# Fitting an antibody to an Anaerofustis hydrogenase regulator

The starting design is an antibody Fv that lies across a helix and a neighbouring strand of its target, the iron-only hydrogenase system regulator from Anaerofustis (possibly a single domain of it). Every structure and binding effect described here is computed rather than measured. Residues are numbered sequentially along each chain, not by an antibody scheme.

Target: MRIAVVSMVLDDPTSVQKEVNEVIGSYKDIIKGRMGVPLPDEDVSIISIAVVGEVDMINAFTGRLGKIPNVQVKTSFSKKEI

Starting design: VH: QVQLQESGPGLVKPSETLSLTCTVSGGSMSSTDVIWTWIRQSPGKGLEWIGHIFADGFAFYNPSLKSRLTISIDTSKTQFSLKLSSVTAADTAIYYCVRRRFSDRITIWGQGTMVTVSS VL: DIQMTQSPSSLSASVGDRVTITCQASQDIVDILNWYQQKPGKAPKLLIYDAKKLATGVPSRFSGSGSGTDFTFTISSLQPEDIATYFCQHLYDALWAFGGGTKVEIK

Here is the predicted structure of the unmutated complex.
């Protein structure tokens, strides 16, 4: 089990928001918290998600998000294992 | 108990499409706790990841192969497949199909199948 | 994507020698790295996961260390059955990559 933060920048939120939300919903079992900040004047949204799960499951989640056009995904793993 | 077996032509001509099937026995392919993977190994070279596929058909591809690559899954036949178009001699390799379970990190490899690209 | 650079590409050592193999990742992968042994004609076998954890049934002469970008695999006392090619692999994301391999021989 690993602890991580998944950070996303959506460069055209209205075009991708539904697909992003569907992927997030499919991985609810690893999600511990979510924060979103819309920046409508810039046509950008920022989403940060705290996750706890097996590395392969976190990677499946981030891999699905990263295939969505105009979505940049970065993961920061804690050095602690649980 | 779960076993994976690669099948397909051992010889493919340049510019044609390489097509392989992995047949899974002793278990189902419907679990969301696993990924199904193709990996190849060139003679005398290291291992190269080709791509993954989930039971729902969602696939990830190695960026270096993505433009030529399709991975498909048929859970009712307990099979997943690889198609690589426009092959060259650089695609000559042993091709392995692989199952990785997330919860315990157990990875099961097929025996591998040699594919040679030659006129 | 993340690249793995492994060295040396081959080495020869005597039975009982300490053998060291290194891998370098193109970015910080924390400790999300595996080491594999592959004997001729066989699929790779997992030896070390999470950079330093011994897989079940693997002899204690095998060990791993490192974090971030620099990783080391060690055989403390080389045995004849350890003739194989060894690979590192990161699993930091779904786009897996392997090191180029190290062929280990007995001289």

The heavy chain covers the helix. In CDR-H2, F54, F58 and F60 rest against the stretch from target A60 to K67, and heavy-chain D56 forms a salt bridge with target R64. In CDR-H3, R100 pairs with the target's own D56, while F102 lies against that residue and M57.

Light-chain I32 sits on target V55 and F77, where the helix meets the strand. Nearby, light-chain D31 and D50 pair with target R2, and light-chain K53 with target E81. Each candidate is built from the working design, the best so far, and compared with it.

## The hydrophobic patch and the helix face

The first candidate swaps light-chain I to D at position 32 and D to W at position 50. Predicted affinity falls sharply. The model finds no reliable placement, so only the old contacts can guide us. Aspartate would bring a charge to the nonpolar target V55 and F77, and tryptophan gives up a salt bridge to target R2.

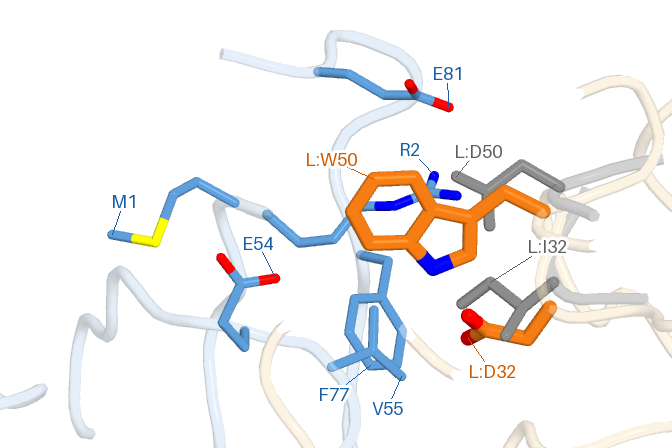
Light-chain I to D at 32 and D to W at 50, overlaid on the earlier pose near target R2, V55, F77 and E81, with old side chains gray, new ones orange and target residues blue. Dashes in these pictures mark polar contacts in a single prediction; the text goes by what most predictions agree on, which may be fewer bonds.

Next come heavy-chain F to E at position 54 and F to L at 60, with light-chain I to Y at 32 and D to N at 93. This is a much poorer predicted binder, with no dependable pose. Two rings leave the target helix, and tyrosine may be too bulky for the place isoleucine filled.

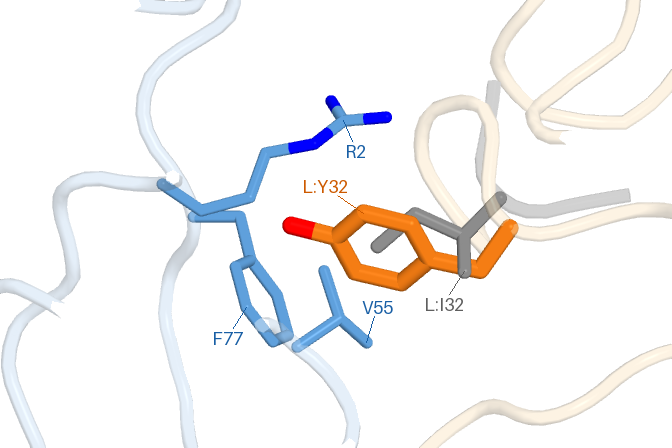
Light-chain I to Y at 32, overlaid on the earlier pose beside target R2, V55 and F77.

Another candidate combines heavy-chain D to L at position 56, A to V at 59 and F to Y at 102 with light-chain D to E at 93. By the model, it is far less likely to bind. Its placement is uncertain, but leucine cannot keep the salt bridge to target R64, and tyrosine adds a hydroxyl to the ring that lay against target D56 and M57.

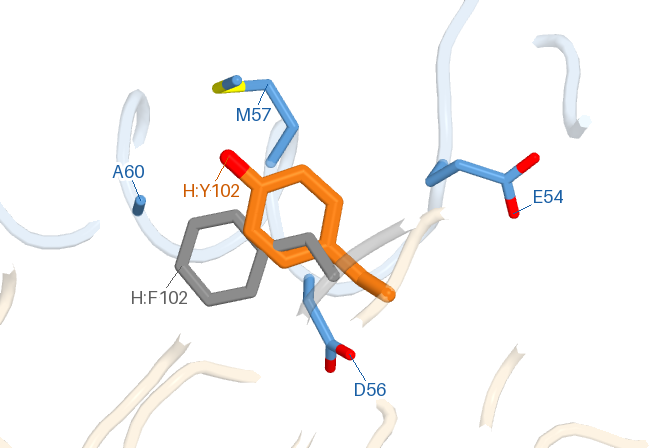
Heavy-chain F to Y at 102, with target E54, D56, M57 and A60.

Heavy-chain D to T at position 56 and F to G at 60 are then paired with light-chain D to Q at 31 and Y to H at 92. The modelled interface deteriorates badly, and no convincing pose emerges. The charges facing target R64 and R2 are both gone, as is the ring over target G63, so several losses may add up.

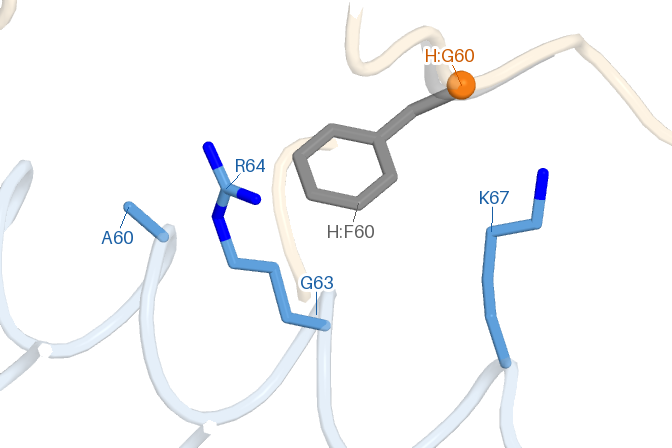
Heavy-chain F to G at 60, overlaid on the earlier pose with target A60, G63, R64 and K67.

## CDR-L3 and the heavy-chain loops

Swapping heavy-chain F to L at position 54 and light-chain Y to V at 92 is expected to help. Both new residues only graze the target. The phenylalanine had packed against target A60 and R64, while the tyrosine had touched F77 and hydrogen-bonded to the T75 backbone. However, light-chain D93 now hydrogen-bonds to target N59 and T62, so the smaller side chains may let CDR-L3 settle against the helix. Both swaps enter the working design.

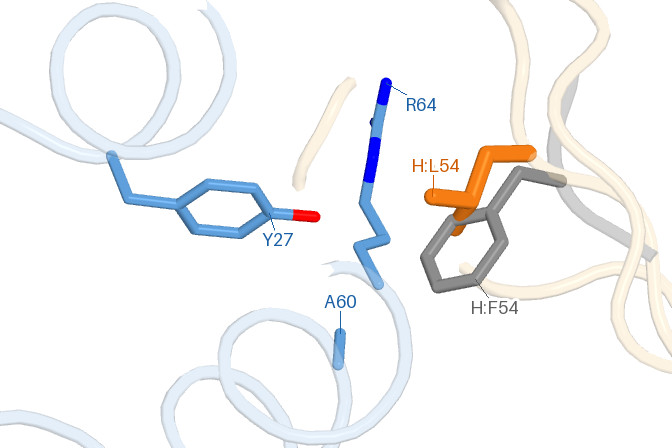
Heavy-chain F to L at 54, with target Y27, A60 and R64.

The following candidate has heavy-chain R to F at position 100 and S to R at 103, plus light-chain D to G at 93 and A to P at 94. Predicted affinity falls. Proline gains packing on target G63, but glycine loses the hydrogen bond to T62. Neither new heavy-chain residue holds a lasting contact, and the salt bridge from position 100 to target D56 disappears.

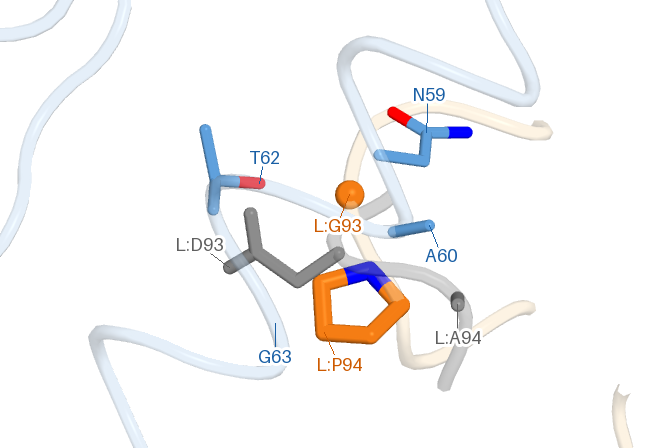
Light-chain D to G at 93 and A to P at 94, with target N59, A60, T62 and G63.

Heavy-chain F to H at position 102, together with light-chain K to R at 53, is expected to hurt greatly. No trustworthy pose remains to explain why. Arginine keeps the charge that paired with target E81, which casts suspicion on the more polar histidine beside target M57, though neither swap is tested alone.

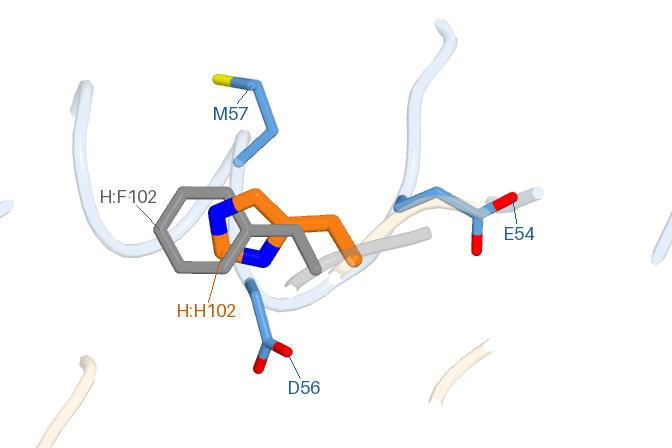
Heavy-chain F to H at 102, with target E54, D56 and M57.

With light-chain D to T at position 93 and A to P at 94, predicted affinity is about unchanged. Threonine keeps the backbone hydrogen bond to target N59 but lets go of T62, while proline packs against N59 and G63. Gains and losses seem to cancel, and the working design stays. This tolerance suggests that the earlier proline candidate suffered from its other swaps.

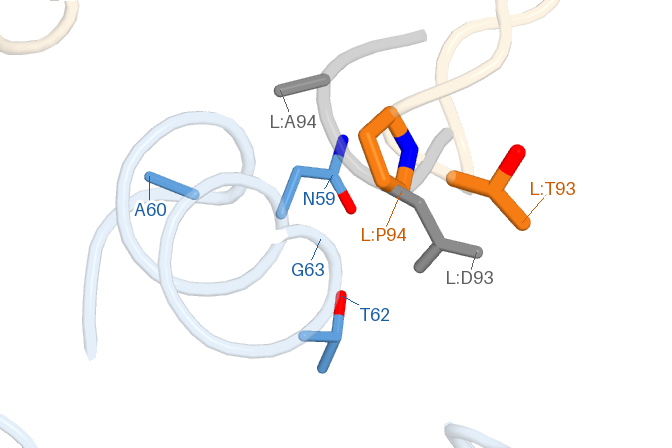
Light-chain D to T at 93 and A to P at 94, with target N59, A60, T62 and G63.

In CDR-H2, a candidate swaps heavy-chain D to E at position 56, F to M at 58, A to T at 59 and Y to N at 61. The result is a far poorer predicted binder. Glutamate keeps the charge yet loses the salt bridge to target R64, suggesting that length matters too. Methionine touches R64 but not K67, where phenylalanine covered both. Threonine preserves the backbone bond to target K67, and position 61 has no stable contact either way.

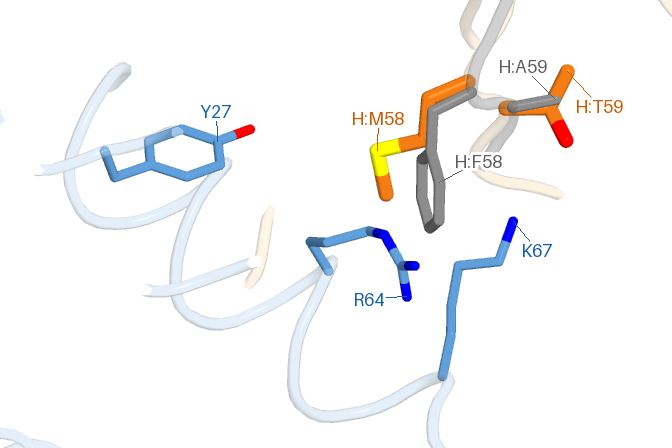
Heavy-chain F to M at 58 and A to T at 59, with target Y27, R64 and K67.

## Around target V55, F77 and R64

Heavy-chain D to E at position 56 returns, now with light-chain I to W at 32. The modelled interface deteriorates severely. The model cannot place the antibody with confidence; plausibly, glutamate again misses target R64 while tryptophan crowds V55 and F77.

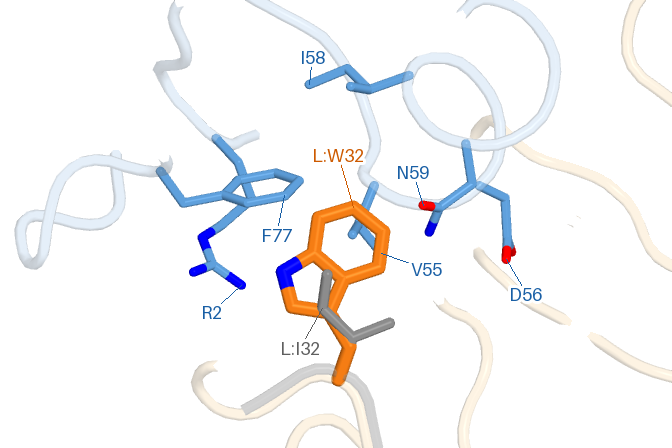
Light-chain I to W at 32, overlaid on the earlier pose among target R2, V55, D56, I58, N59 and F77.

The next candidate swaps heavy-chain I to L at position 35, and light-chain I to L at 32 and L to I at 91. Predicted affinity rises. Light-chain L32 still packs against target V55 and F77, I91 keeps the backbone bond to target N59, and heavy-chain L35 has no steady contact. Light-chain A94 gains packing on N59, but the contacts explain little; the altered branching may simply fit better. All three swaps are carried forward.

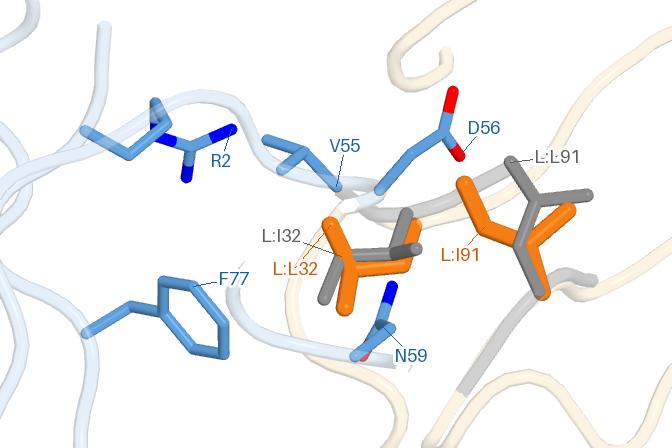
Light-chain I to L at 32 and L to I at 91, with target R2, V55, D56, N59 and F77.

Heavy-chain L to D at position 54, F to Q at 58 and R to I at 105 accompany light-chain I to A at 91. This candidate is much less likely to bind, by the model, and lacks a credible pose. Losing the ring at 58 may matter, since it lay along target R64 and K67, whose long carbon stems offer a surface for packing.

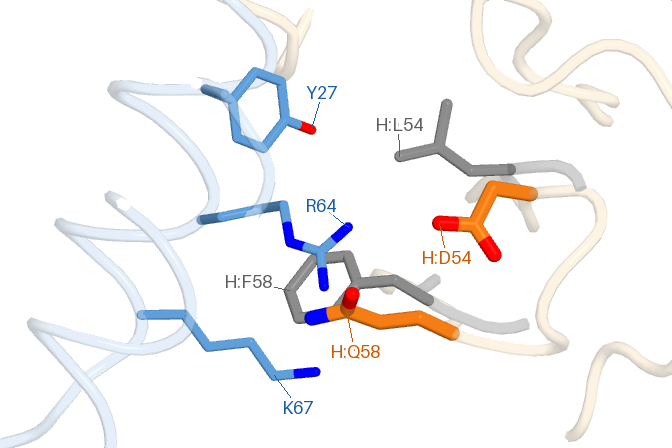
Heavy-chain F to Q at 58 and L to D at 54, overlaid on the earlier pose with target Y27, R64 and K67.

Changing light-chain D to E at position 31 and L back to I at 32 gives a poorer predicted binder. Isoleucine still covers target V55 and F77 and also touches R2. Glutamate, however, only brushes R2, where aspartate made a salt bridge.

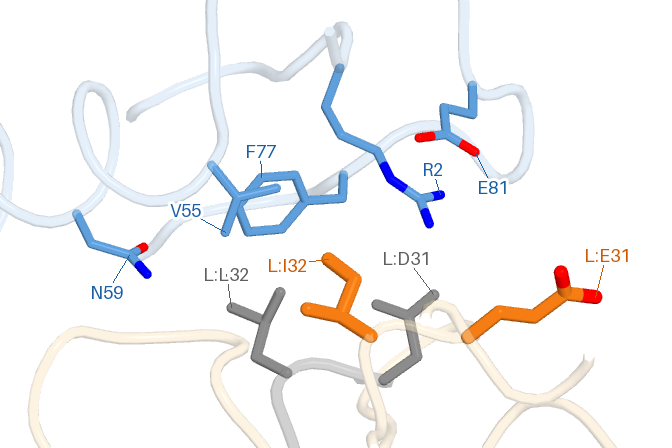
Light-chain D to E at 31 and L to I at 32, with target R2, V55, N59, F77 and E81.

Light-chain D to E at position 31 appears again, with light-chain L to R at 32 and heavy-chain T to V at 32. The combination is expected to hurt. Here glutamate does pair with target R2, but light-chain D50 no longer does. Arginine packs on target V55 and F77 and hydrogen-bonds to N59, though its charge may be unwelcome so near R2. Valine drops a faint contact with target M57.

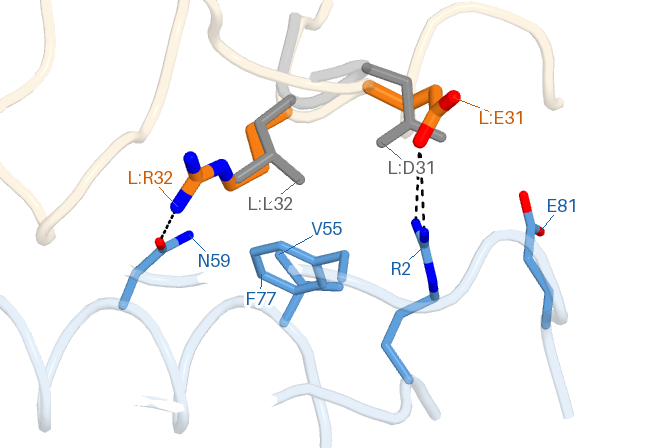
Light-chain D to E at 31 and L to R at 32, with target R2, V55, N59, F77 and E81.

## The helix and the charged residues at its edge

Swapping heavy-chain F to I at position 60 and R to K at 105 makes predicted affinity fall steeply. Lysine gains a salt bridge to target D56, but isoleucine hardly reaches target A60, G63 and R64, where the ring had packed. A flat ring probably suits the shallow surface left by alanine and glycine.

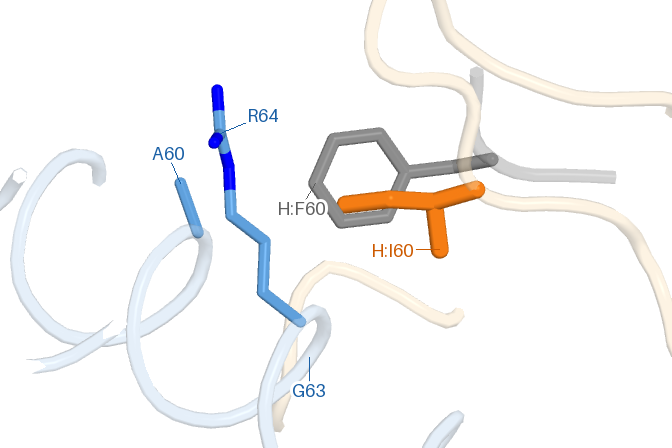
Heavy-chain F to I at 60, with target A60, G63 and R64.

With heavy-chain F to D at position 102 and S to D at 103, the modelled interface deteriorates. D102 hydrogen-bonds to the backbone of target D56, but loses the packing on M57 and sits close to the acidic target E54 and D56. Repulsion is a likely cost. D103 makes no lasting contact.

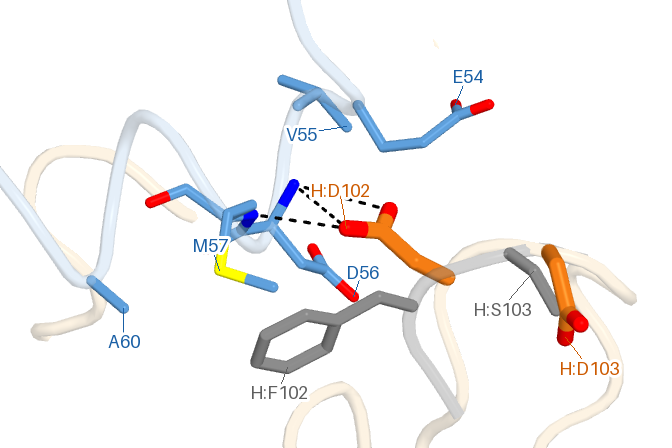
Heavy-chain F to D at 102 and S to D at 103, with target E54, V55, D56, M57 and A60.

A further candidate swaps heavy-chain A to T at position 59 and R to K at 100, and light-chain D to Y at 50 and D to T at 93. It is a better predicted binder. Heavy-chain T59 adds a hydrogen bond to target K67, and K100 keeps the salt bridge to target D56. Light-chain Y50 trades the salt bridge with target R2 for packing on R2 and E81, removing a negative charge beside E81. Light-chain T93 gives up its hydrogen bonds, while light-chain S67 gains one to target K79. No single swap can claim the credit, and all four are kept.

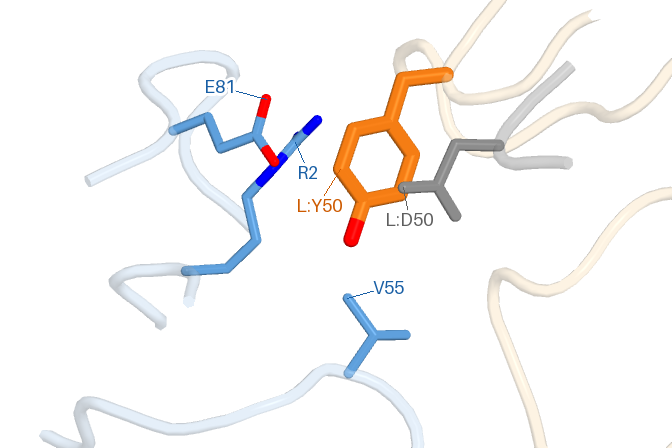
Light-chain D to Y at 50, with target R2, V55 and E81.

## The resulting interface

That candidate is the best overall, a far better predicted binder than the starting design, with a confidently modelled interface. It carries heavy-chain L35, L54, T59 and K100, and light-chain L32, Y50, I91, V92 and T93.

Final design: VH: QVQLQESGPGLVKPSETLSLTCTVSGGSMSSTDVLWTWIRQSPGKGLEWIGHILADGFTFYNPSLKSRLTISIDTSKTQFSLKLSSVTAADTAIYYCVRKRFSDRITIWGQGTMVTVSS VL: DIQMTQSPSSLSASVGDRVTITCQASQDIVDLLNWYQQKPGKAPKLLIYYAKKLATGVPSRFSGSGSGTDFTFTISSLQPEDIATYFCQHIVTALWAFGGGTKVEIK

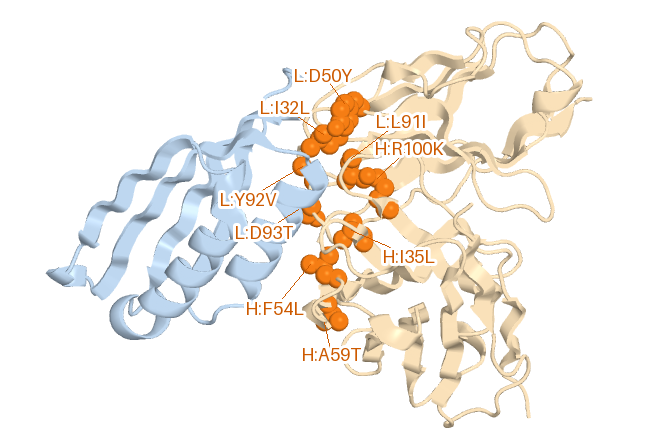
The whole final complex, with the target pale blue, the antibody pale orange and side chains that differ from the start as orange spheres.

Because swaps always come in groups, preferences at single positions are inferences. Along the target helix, the predictions favor phenylalanine at heavy-chain 58, 60 and 102, and a medium aliphatic residue such as leucine at light-chain 32, over target V55 and F77. Smaller nonpolar residues at heavy-chain 54 and light-chain 92 do better, as a pair, than the original rings.

Around that packing, they favor matched charges: aspartate at heavy-chain 56 for target R64, aspartate at light-chain 31 for target R2, and basic residues at heavy-chain 100 and light-chain 53 for target D56 and E81. Tyrosine suits light-chain 50, beside the opposite charges of target R2 and E81. Backbone hydrogen bonds from heavy-chain 59 to target K67 and light-chain 91 to target N59 persist in each working design.

The predictions argue against charged or bulky aromatic residues at light-chain 32, acids in CDR-H3 facing target E54 and D56, replacing the three retained phenylalanines, and lengthening either key aspartate to glutamate.